The target was a DUF3310 domain-containing protein from Hyphomicrobiales.

Target sequence: MTHRHIDPKGWTLAKIDDVIGYGGLPAWLELRDAVRSDPNLLPKIRRIASHGTKHGEDIDAYRFWLNIADHLEGEHKAKAAPVGE

Starting nanobody, numbered sequentially along the chain: QVQLQESGGGLVQAGGSLRLSCAASGYTGSIKAMGWYRQAPGKEREFVAAIFWDGETMYADSVKGRFTISRDNAKNTVYLQMNSLKPEDTAVYYCAALGRRRSGSDYWGQGTQVTVSS

Backbone model:
């Protein structure tokens, strides 16, 4: 049931952390698509992913999501940038 | 456990092309994404490209337009087509797989050397 949307899910820091650290492919795709719809999620992702990569544990998922955030931010800026100067 | 084997590296003149392959075997059903990283001597490992398991691709700015990552679903293999190679692309290229918890973290290949001569 794809139209049963509660308003934009509360993408809390805790939920983002759970998705990155423990989520499967569907959860990762949901987060990716959410960022495309709402780039204001990028600071939350960067905060979680930066924290996760600093704690000296095996956290390639968090490093990967920093790279994803960079890519998605660039993609969003390219779409939002006015072509005319 | 996932095992990754890179191949396709070598020596090539600037402006040339190479195609890297990374075959994943073992417990591959939990893979969420695969990607390529590279490390030049004395430098930190850096991101090159990644592909989500639904097929969507992402690239570092330094390789956009020159490198293409792709996936062959039937073989659990990802490829990195590297065109317009520059001496700055010289590095050991590592394949990585991101999977569900324990099975996906730290899955890296042993690396394949790419050397681009001027």
């Amino acid at each position: 049931m794809t139209h049963r949307h509660i308003d934009p899910k509360g993408w809390t820091l805790a939920k983002i952390d759970d998705v990155i650290g423990y989520g499967g492919l569907p959860a990762w795709l949901e987060l990716r698509d959410a960022v495309r719809s709402d780039p204001n999620l990028l600071p939350k992702i960067r905060r979680i992913a930066s924290h996760g990569t600093k704690h000296g544990e095996d956290i390639d998922a968090y490093r990967f999501w920093l790279n994803i955030a960079d890519h998605l931010e660039g993609e969003h800026k390219a779409k939002a940038a006015p072509v005319g100067e | 456990q996932v095992q990754l084997q890179e191949s396709g590296g070598g020596l090539v003149q600037a402006g040339g092309s190479l195609r890297l392959s990374c075959a994943a075997s073992g417990y591959t059903g939990s893979i969420k994404a695969m990607g390529w990283y590279r490390q030049a001597p004395g430098k930190e490992r850096e991101f090159v490209a990644a592909i989500f398991w639904d097929g969507e691709t992402m690239y570092a700015d330094s390789v956009k337009g020159r490198f293409t990552i792709s996936r062959d679903n039937a073989k659990n293999t990802v490829y990195l087509q590297m065109n317009s190679l520059k001496p700055e692309d010289t590095a050991v290229y590592y394949c990585a797989a991101l999977g569900r918890r324990r099975s996906g973290s730290d899955y890296w290949g042993q690396g394949t050397q790419v050397t681009v001569s001027s």

All structures and binding outcomes described here were computed, and no experimental measurement supports them.

The first mutant carried D54Y in CDR2, where binder D54 lay against target L29 and formed a salt bridge with target R32. Relative to the starting design, which served as the initial reference, predicted binding deteriorated sharply. The mutant could not be placed reliably on the target. Loss of the charge pair, the bulk of tyrosine, or both probably accounted for this.

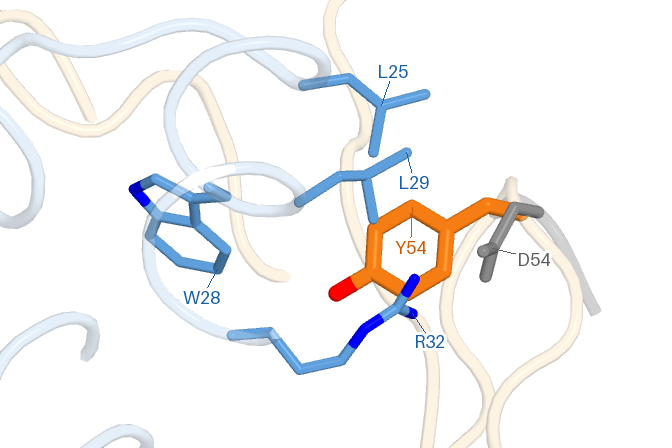
D54Y laid onto the reference pose, with the old side chain in gray, the new one in orange and target L25, W28, L29 and R32 in blue. Here and below, any dashes link polar atoms that lie close in one sampled model; only those that persist from model to model count as bonds in the text.

K32D reversed the charge of a CDR1 lysine that hydrogen-bonded to the backbone of target G23 and rested on G24, L25 and W28. With this substitution, the target was expected to be held far more weakly. No dependable binding geometry emerged. Aspartate is short and cannot donate a hydrogen bond to a backbone carbonyl, so it likely filled neither of the lysine's roles.

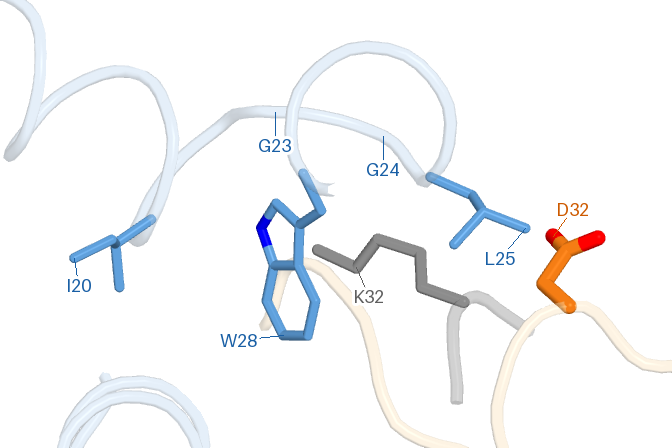
K32D with target I20, G23, G24, L25 and W28.

D106S replaced a CDR3 aspartate that touched target D58 and sat near the negative charges of both D58 and D60. Against the reference, the prediction was better. Serine contacted target D60 and hydrogen-bonded to it, suggesting that a repulsion had given way to a favorable polar interaction. This mutant became the reference.

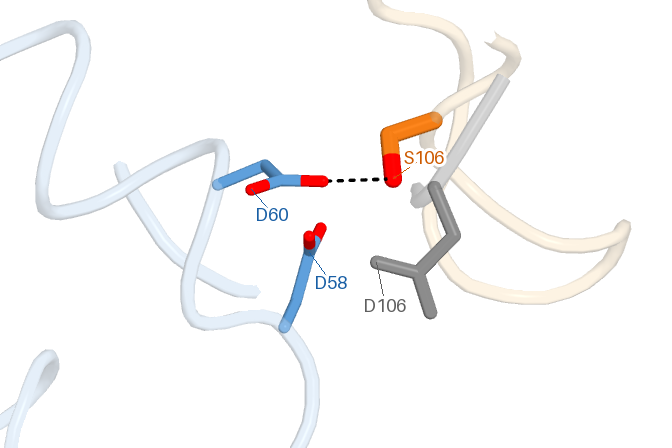
D106S with target D58 and D60.

L98V shortened a CDR3 leucine that packed against target W28, D60 and F64. With L98V, the modelled binder appeared to bind less tightly. Valine kept both aromatic partners and touched target A61 instead of D60. Elsewhere, binder Y37 gained a hydrogen bond to target N67, and binder M58 exchanged contact with target R32 for F64. The smaller side chain may have filled the space beside the rings less well, and leucine was retained.

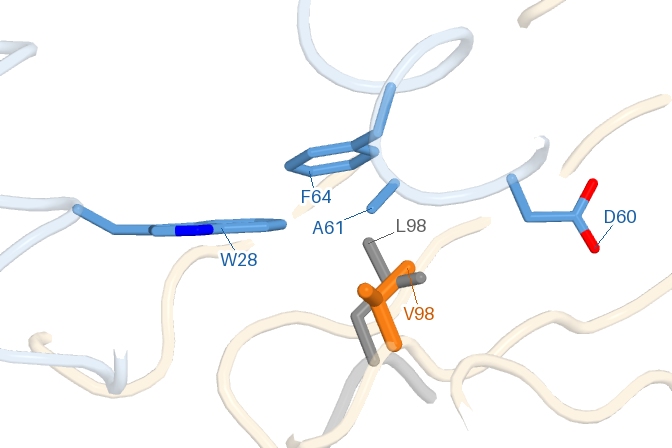
L98V with target W28, D60, A61 and F64.

L98F put an aromatic ring in place of the same leucine, beside target W28, D60 and F64. When it was introduced, binding was predicted to improve. Phenylalanine kept these partners and added target A61. Binder Y37 now touched and hydrogen-bonded to target N67, while the hydrogen bond from binder S106 moved from target D60 to D58. Fuller packing against the aromatic patch was the likelier cause, since the Y37 bond had also appeared with valine. The reference now carried D106S+L98F.

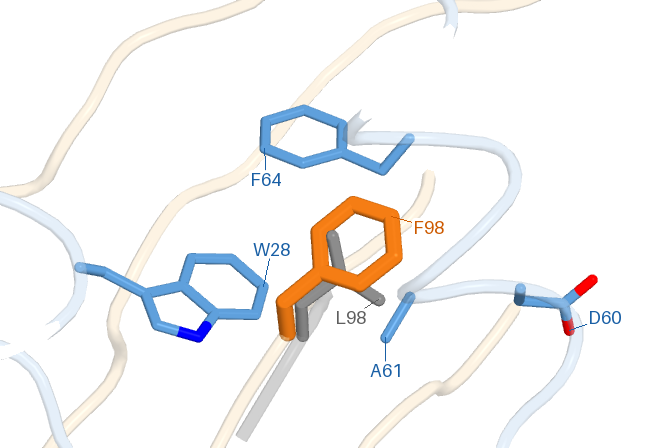
L98F with target W28, D60, A61 and F64.

A50E altered a CDR2 alanine that sat against target F64. The calculation returned severely impaired binding, and gave no reliable arrangement of the complex. A longer, charged side chain probably crowded the ring and was costly to shield from water.

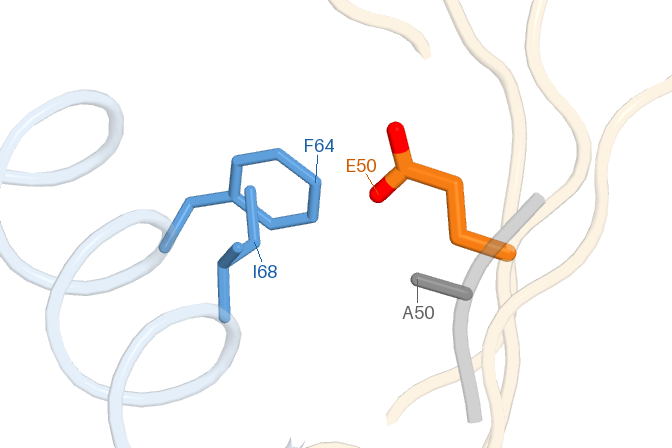
A50E with target F64 and I68.

F98E exchanged the binder phenylalanine contacting target W28, D60, A61 and F64 for glutamate. Relative to the reference, computed binding deteriorated greatly. Glutamate touched only W28 and F64, and binder S106 traded its hydrogen bond to target D58 for a backbone hydrogen bond to D60. A carboxylate was presumably ill suited to a nonpolar patch bordered by acidic residues.

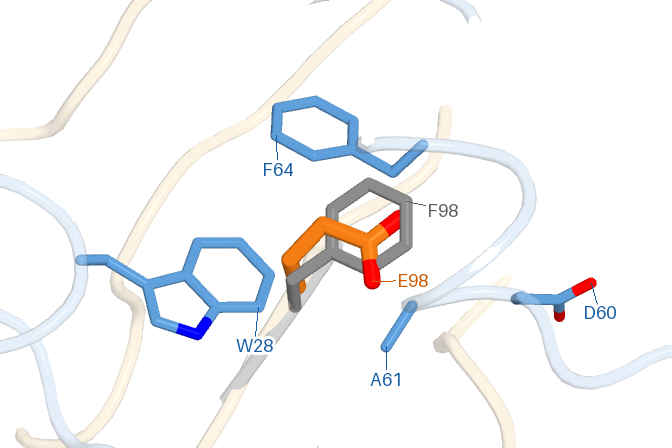
F98E with target W28, D60, A61 and F64.

F98M placed a flexible, nonpolar chain where that ring met target W28, D60, A61 and F64. The target was expected to be held more weakly as a result. Methionine reached all the same residues, but binder Y37 lost its packing and hydrogen bond with target N67, and the bond from binder S106 returned from target D58 to D60. A flat, rigid ring may have matched this surface better, and F98 stayed.

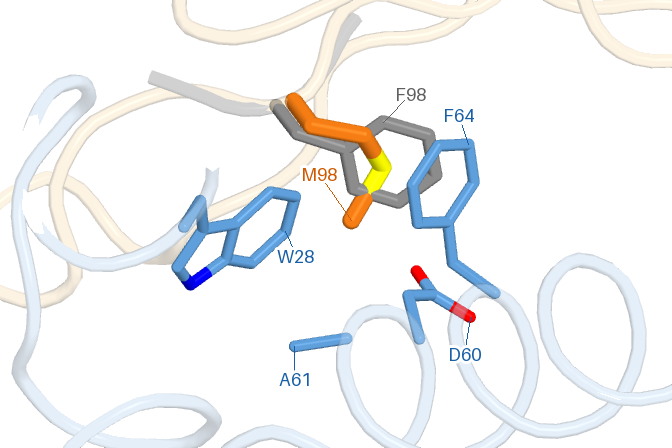
F98M with target W28, D60, A61 and F64.

K32R conserved the charge of the binder lysine that bonded to the target G23 backbone and lay along G24, L25 and W28. Mutant and reference were roughly equivalent in the prediction. Arginine reproduced these contacts, while binder E56 came near the like charge of target E75. Either long, basic hydrogen-bond donor seemed to suit the site, and the reference kept lysine.

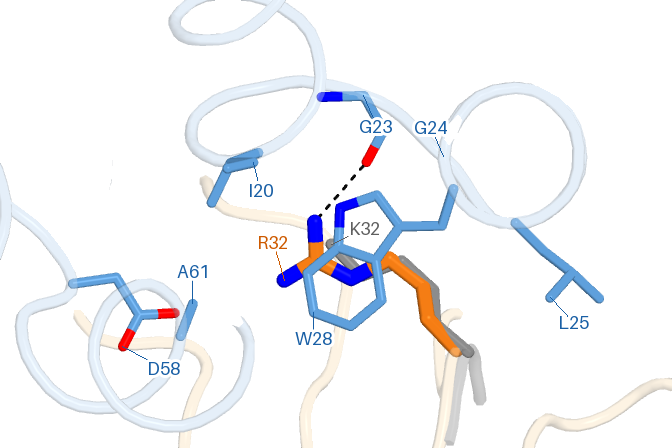
K32R with target I20, G23, G24, L25, W28, D58 and A61.

E56D shortened a CDR2 glutamate that, in the reference, leaned on target R32 and formed a salt bridge with R36. With E56D, the binder appeared in the model to bind more tightly. Aspartate preserved the packing and formed salt bridges with both arginines, possibly because the shorter chain held its charge in a better position between them. The reference became D106S+L98F+E56D.

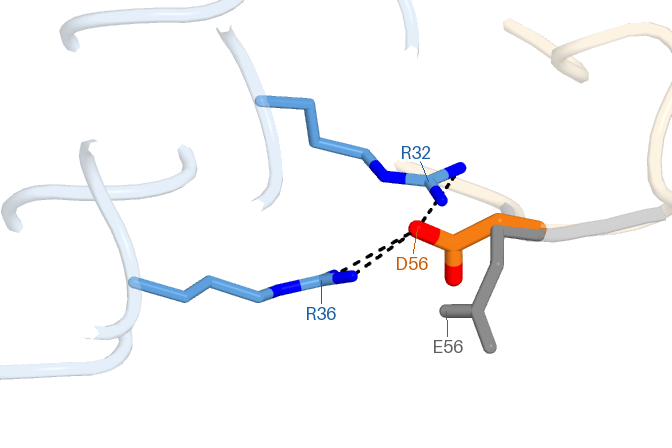
E56D with target R32 and R36.

F98N substituted a small amide for the binder ring lying against target W28, D60, A61 and F64. Once it was introduced, predicted binding weakened. Asparagine retained only W28 and F64, and the hydrogen bond between binder Y37 and target N67 disappeared. Like the other replacements here, it pointed to a preference for a large, nonpolar ring.

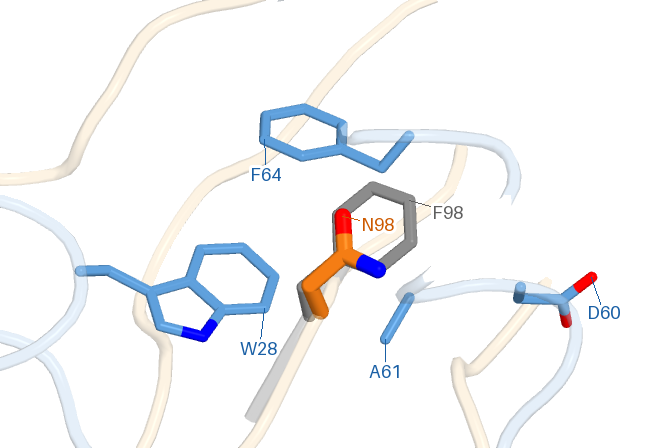
F98N with target W28, D60, A61 and F64.

I31P changed a CDR1 isoleucine that only grazed target L25. The model indicated essentially unaltered binding. Proline made no persistent contact with the target, so the original contact had probably contributed little. The substitution was not carried forward.

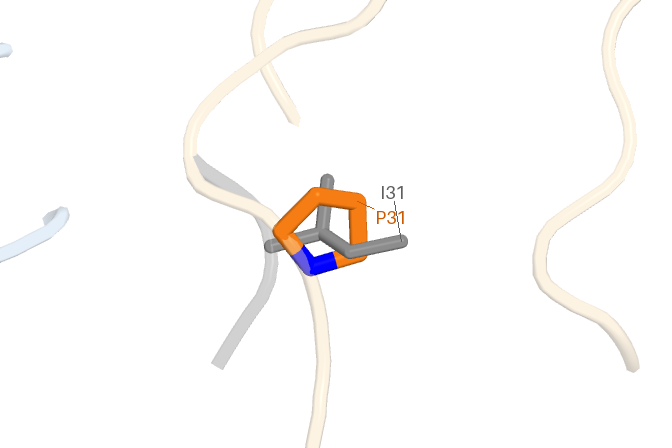
I31P, with no target residue close enough to be drawn.

R102S removed a CDR3 arginine that rested against target Y22. Relative to the reference, predicted binding remained about the same. Serine had no lasting partner on the target, which suggested that the Y22 contact was dispensable. The reference kept arginine.

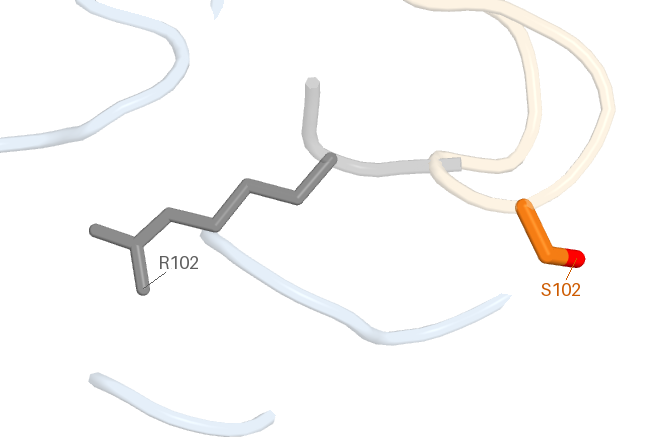
R102S, with the reference binder laid onto the mutant pose and no target residue near enough to show.

Y59S truncated a CDR2 tyrosine whose backbone hydrogen-bonded to target H71. The mutant was expected to hold the target about equally tightly. The bond survived, as was reasonable for an interaction made by the main chain. The reference was unchanged.

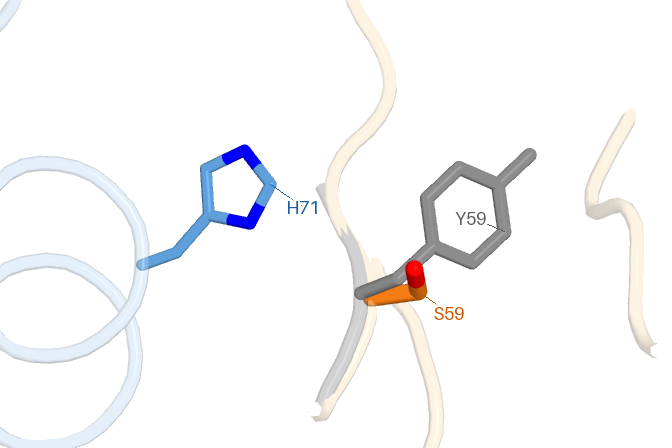
Y59S with target H71.

S105G removed the side chain of a CDR3 serine that hydrogen-bonded to target D58. The computed comparison put it about level with the reference. Glycine merely brushed D58, and binder S106 no longer packed against target D60, although binder R100 gained contact with target G24. The lost interactions may have been minor or offset by the new one. Serine was retained.

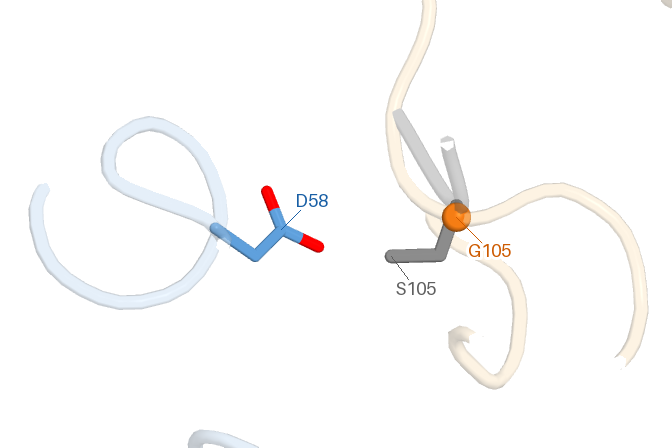
S105G with target D58.

Y59W enlarged the binder tyrosine linked through its backbone to target H71. With Y59W, the modelled binder appeared to bind about as tightly as before. Tryptophan kept the hydrogen bond and also packed against H71, but was not adopted. Together with Y59S, this suggested that side-chain size mattered little here.

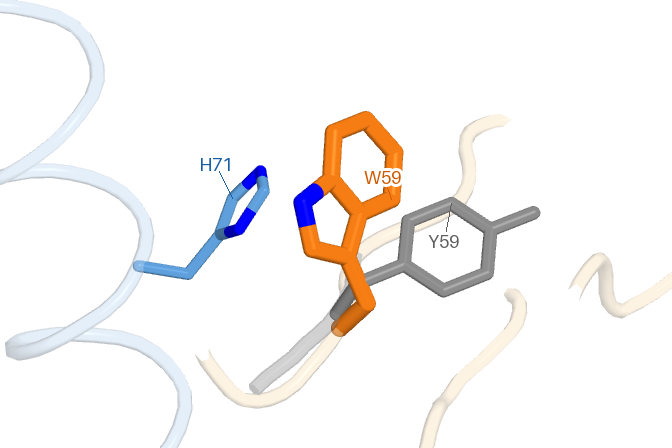
Y59W with target H71.

R102N put a neutral amide in place of the binder arginine touching target Y22. On its introduction, binding was predicted to stay about the same. Like serine, asparagine formed no stable target contact, again implying that this position added little. The reference was left as it was.

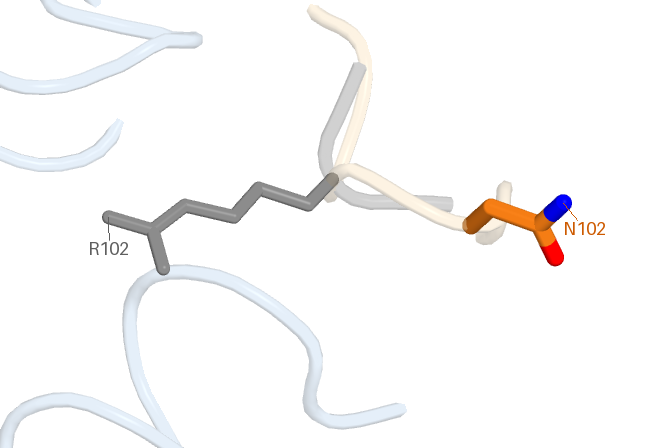
R102N, with the reference binder laid onto the mutant pose and no target residue near enough to show.

The best design overall was D106S+L98F+E56D. It was predicted to bind far better than the starting nanobody, and its interface was modelled with confidence.

Final sequence: QVQLQESGGGLVQAGGSLRLSCAASGYTGSIKAMGWYRQAPGKEREFVAAIFWDGDTMYADSVKGRFTISRDNAKNTVYLQMNSLKPEDTAVYYCAAFGRRRSGSSYWGQGTQVTVSS

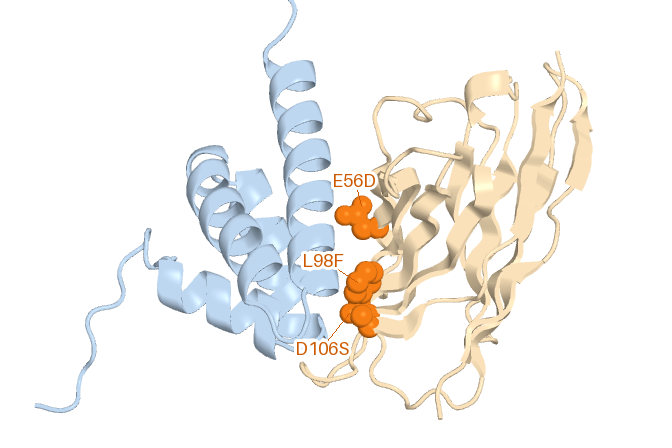
The whole final complex, with the target in pale blue, the binder in pale orange and the side chains changed by D106S+L98F+E56D as orange spheres.

Taken together, the predictions favored a binder that covered the target's nonpolar helical surface and respected the charges on either side. At binder position 98, against target W28, A61 and F64, phenylalanine did better than every aliphatic, polar or acidic alternative tried. Binder position 50, also against F64, appeared to call for a small, uncharged residue, although only glutamate was tested against alanine. Binder A33, F52, W53 and M58 extended the packing, while framework Y37 and F47 met target N67 and framework W108 met target D60. These residues were never varied, so their importance could only be inferred from the structure.

Around this core, the predictions favored aspartates at binder positions 54 and 56, facing the basic patch of target R32 and R36. They also favored lysine or arginine at binder position 32, reaching the target G23 backbone, and a neutral hydrogen-bonding residue such as serine at 106, beside target D58 and D60. Binder positions 31, 59, 102 and 105 tolerated the substitutions tried without predicted gain. The changes to avoid, according to the models, were an acidic side chain at binder position 32, 50, 98 or 106, a smaller or more flexible replacement for F98, and a bulky neutral residue in place of D54.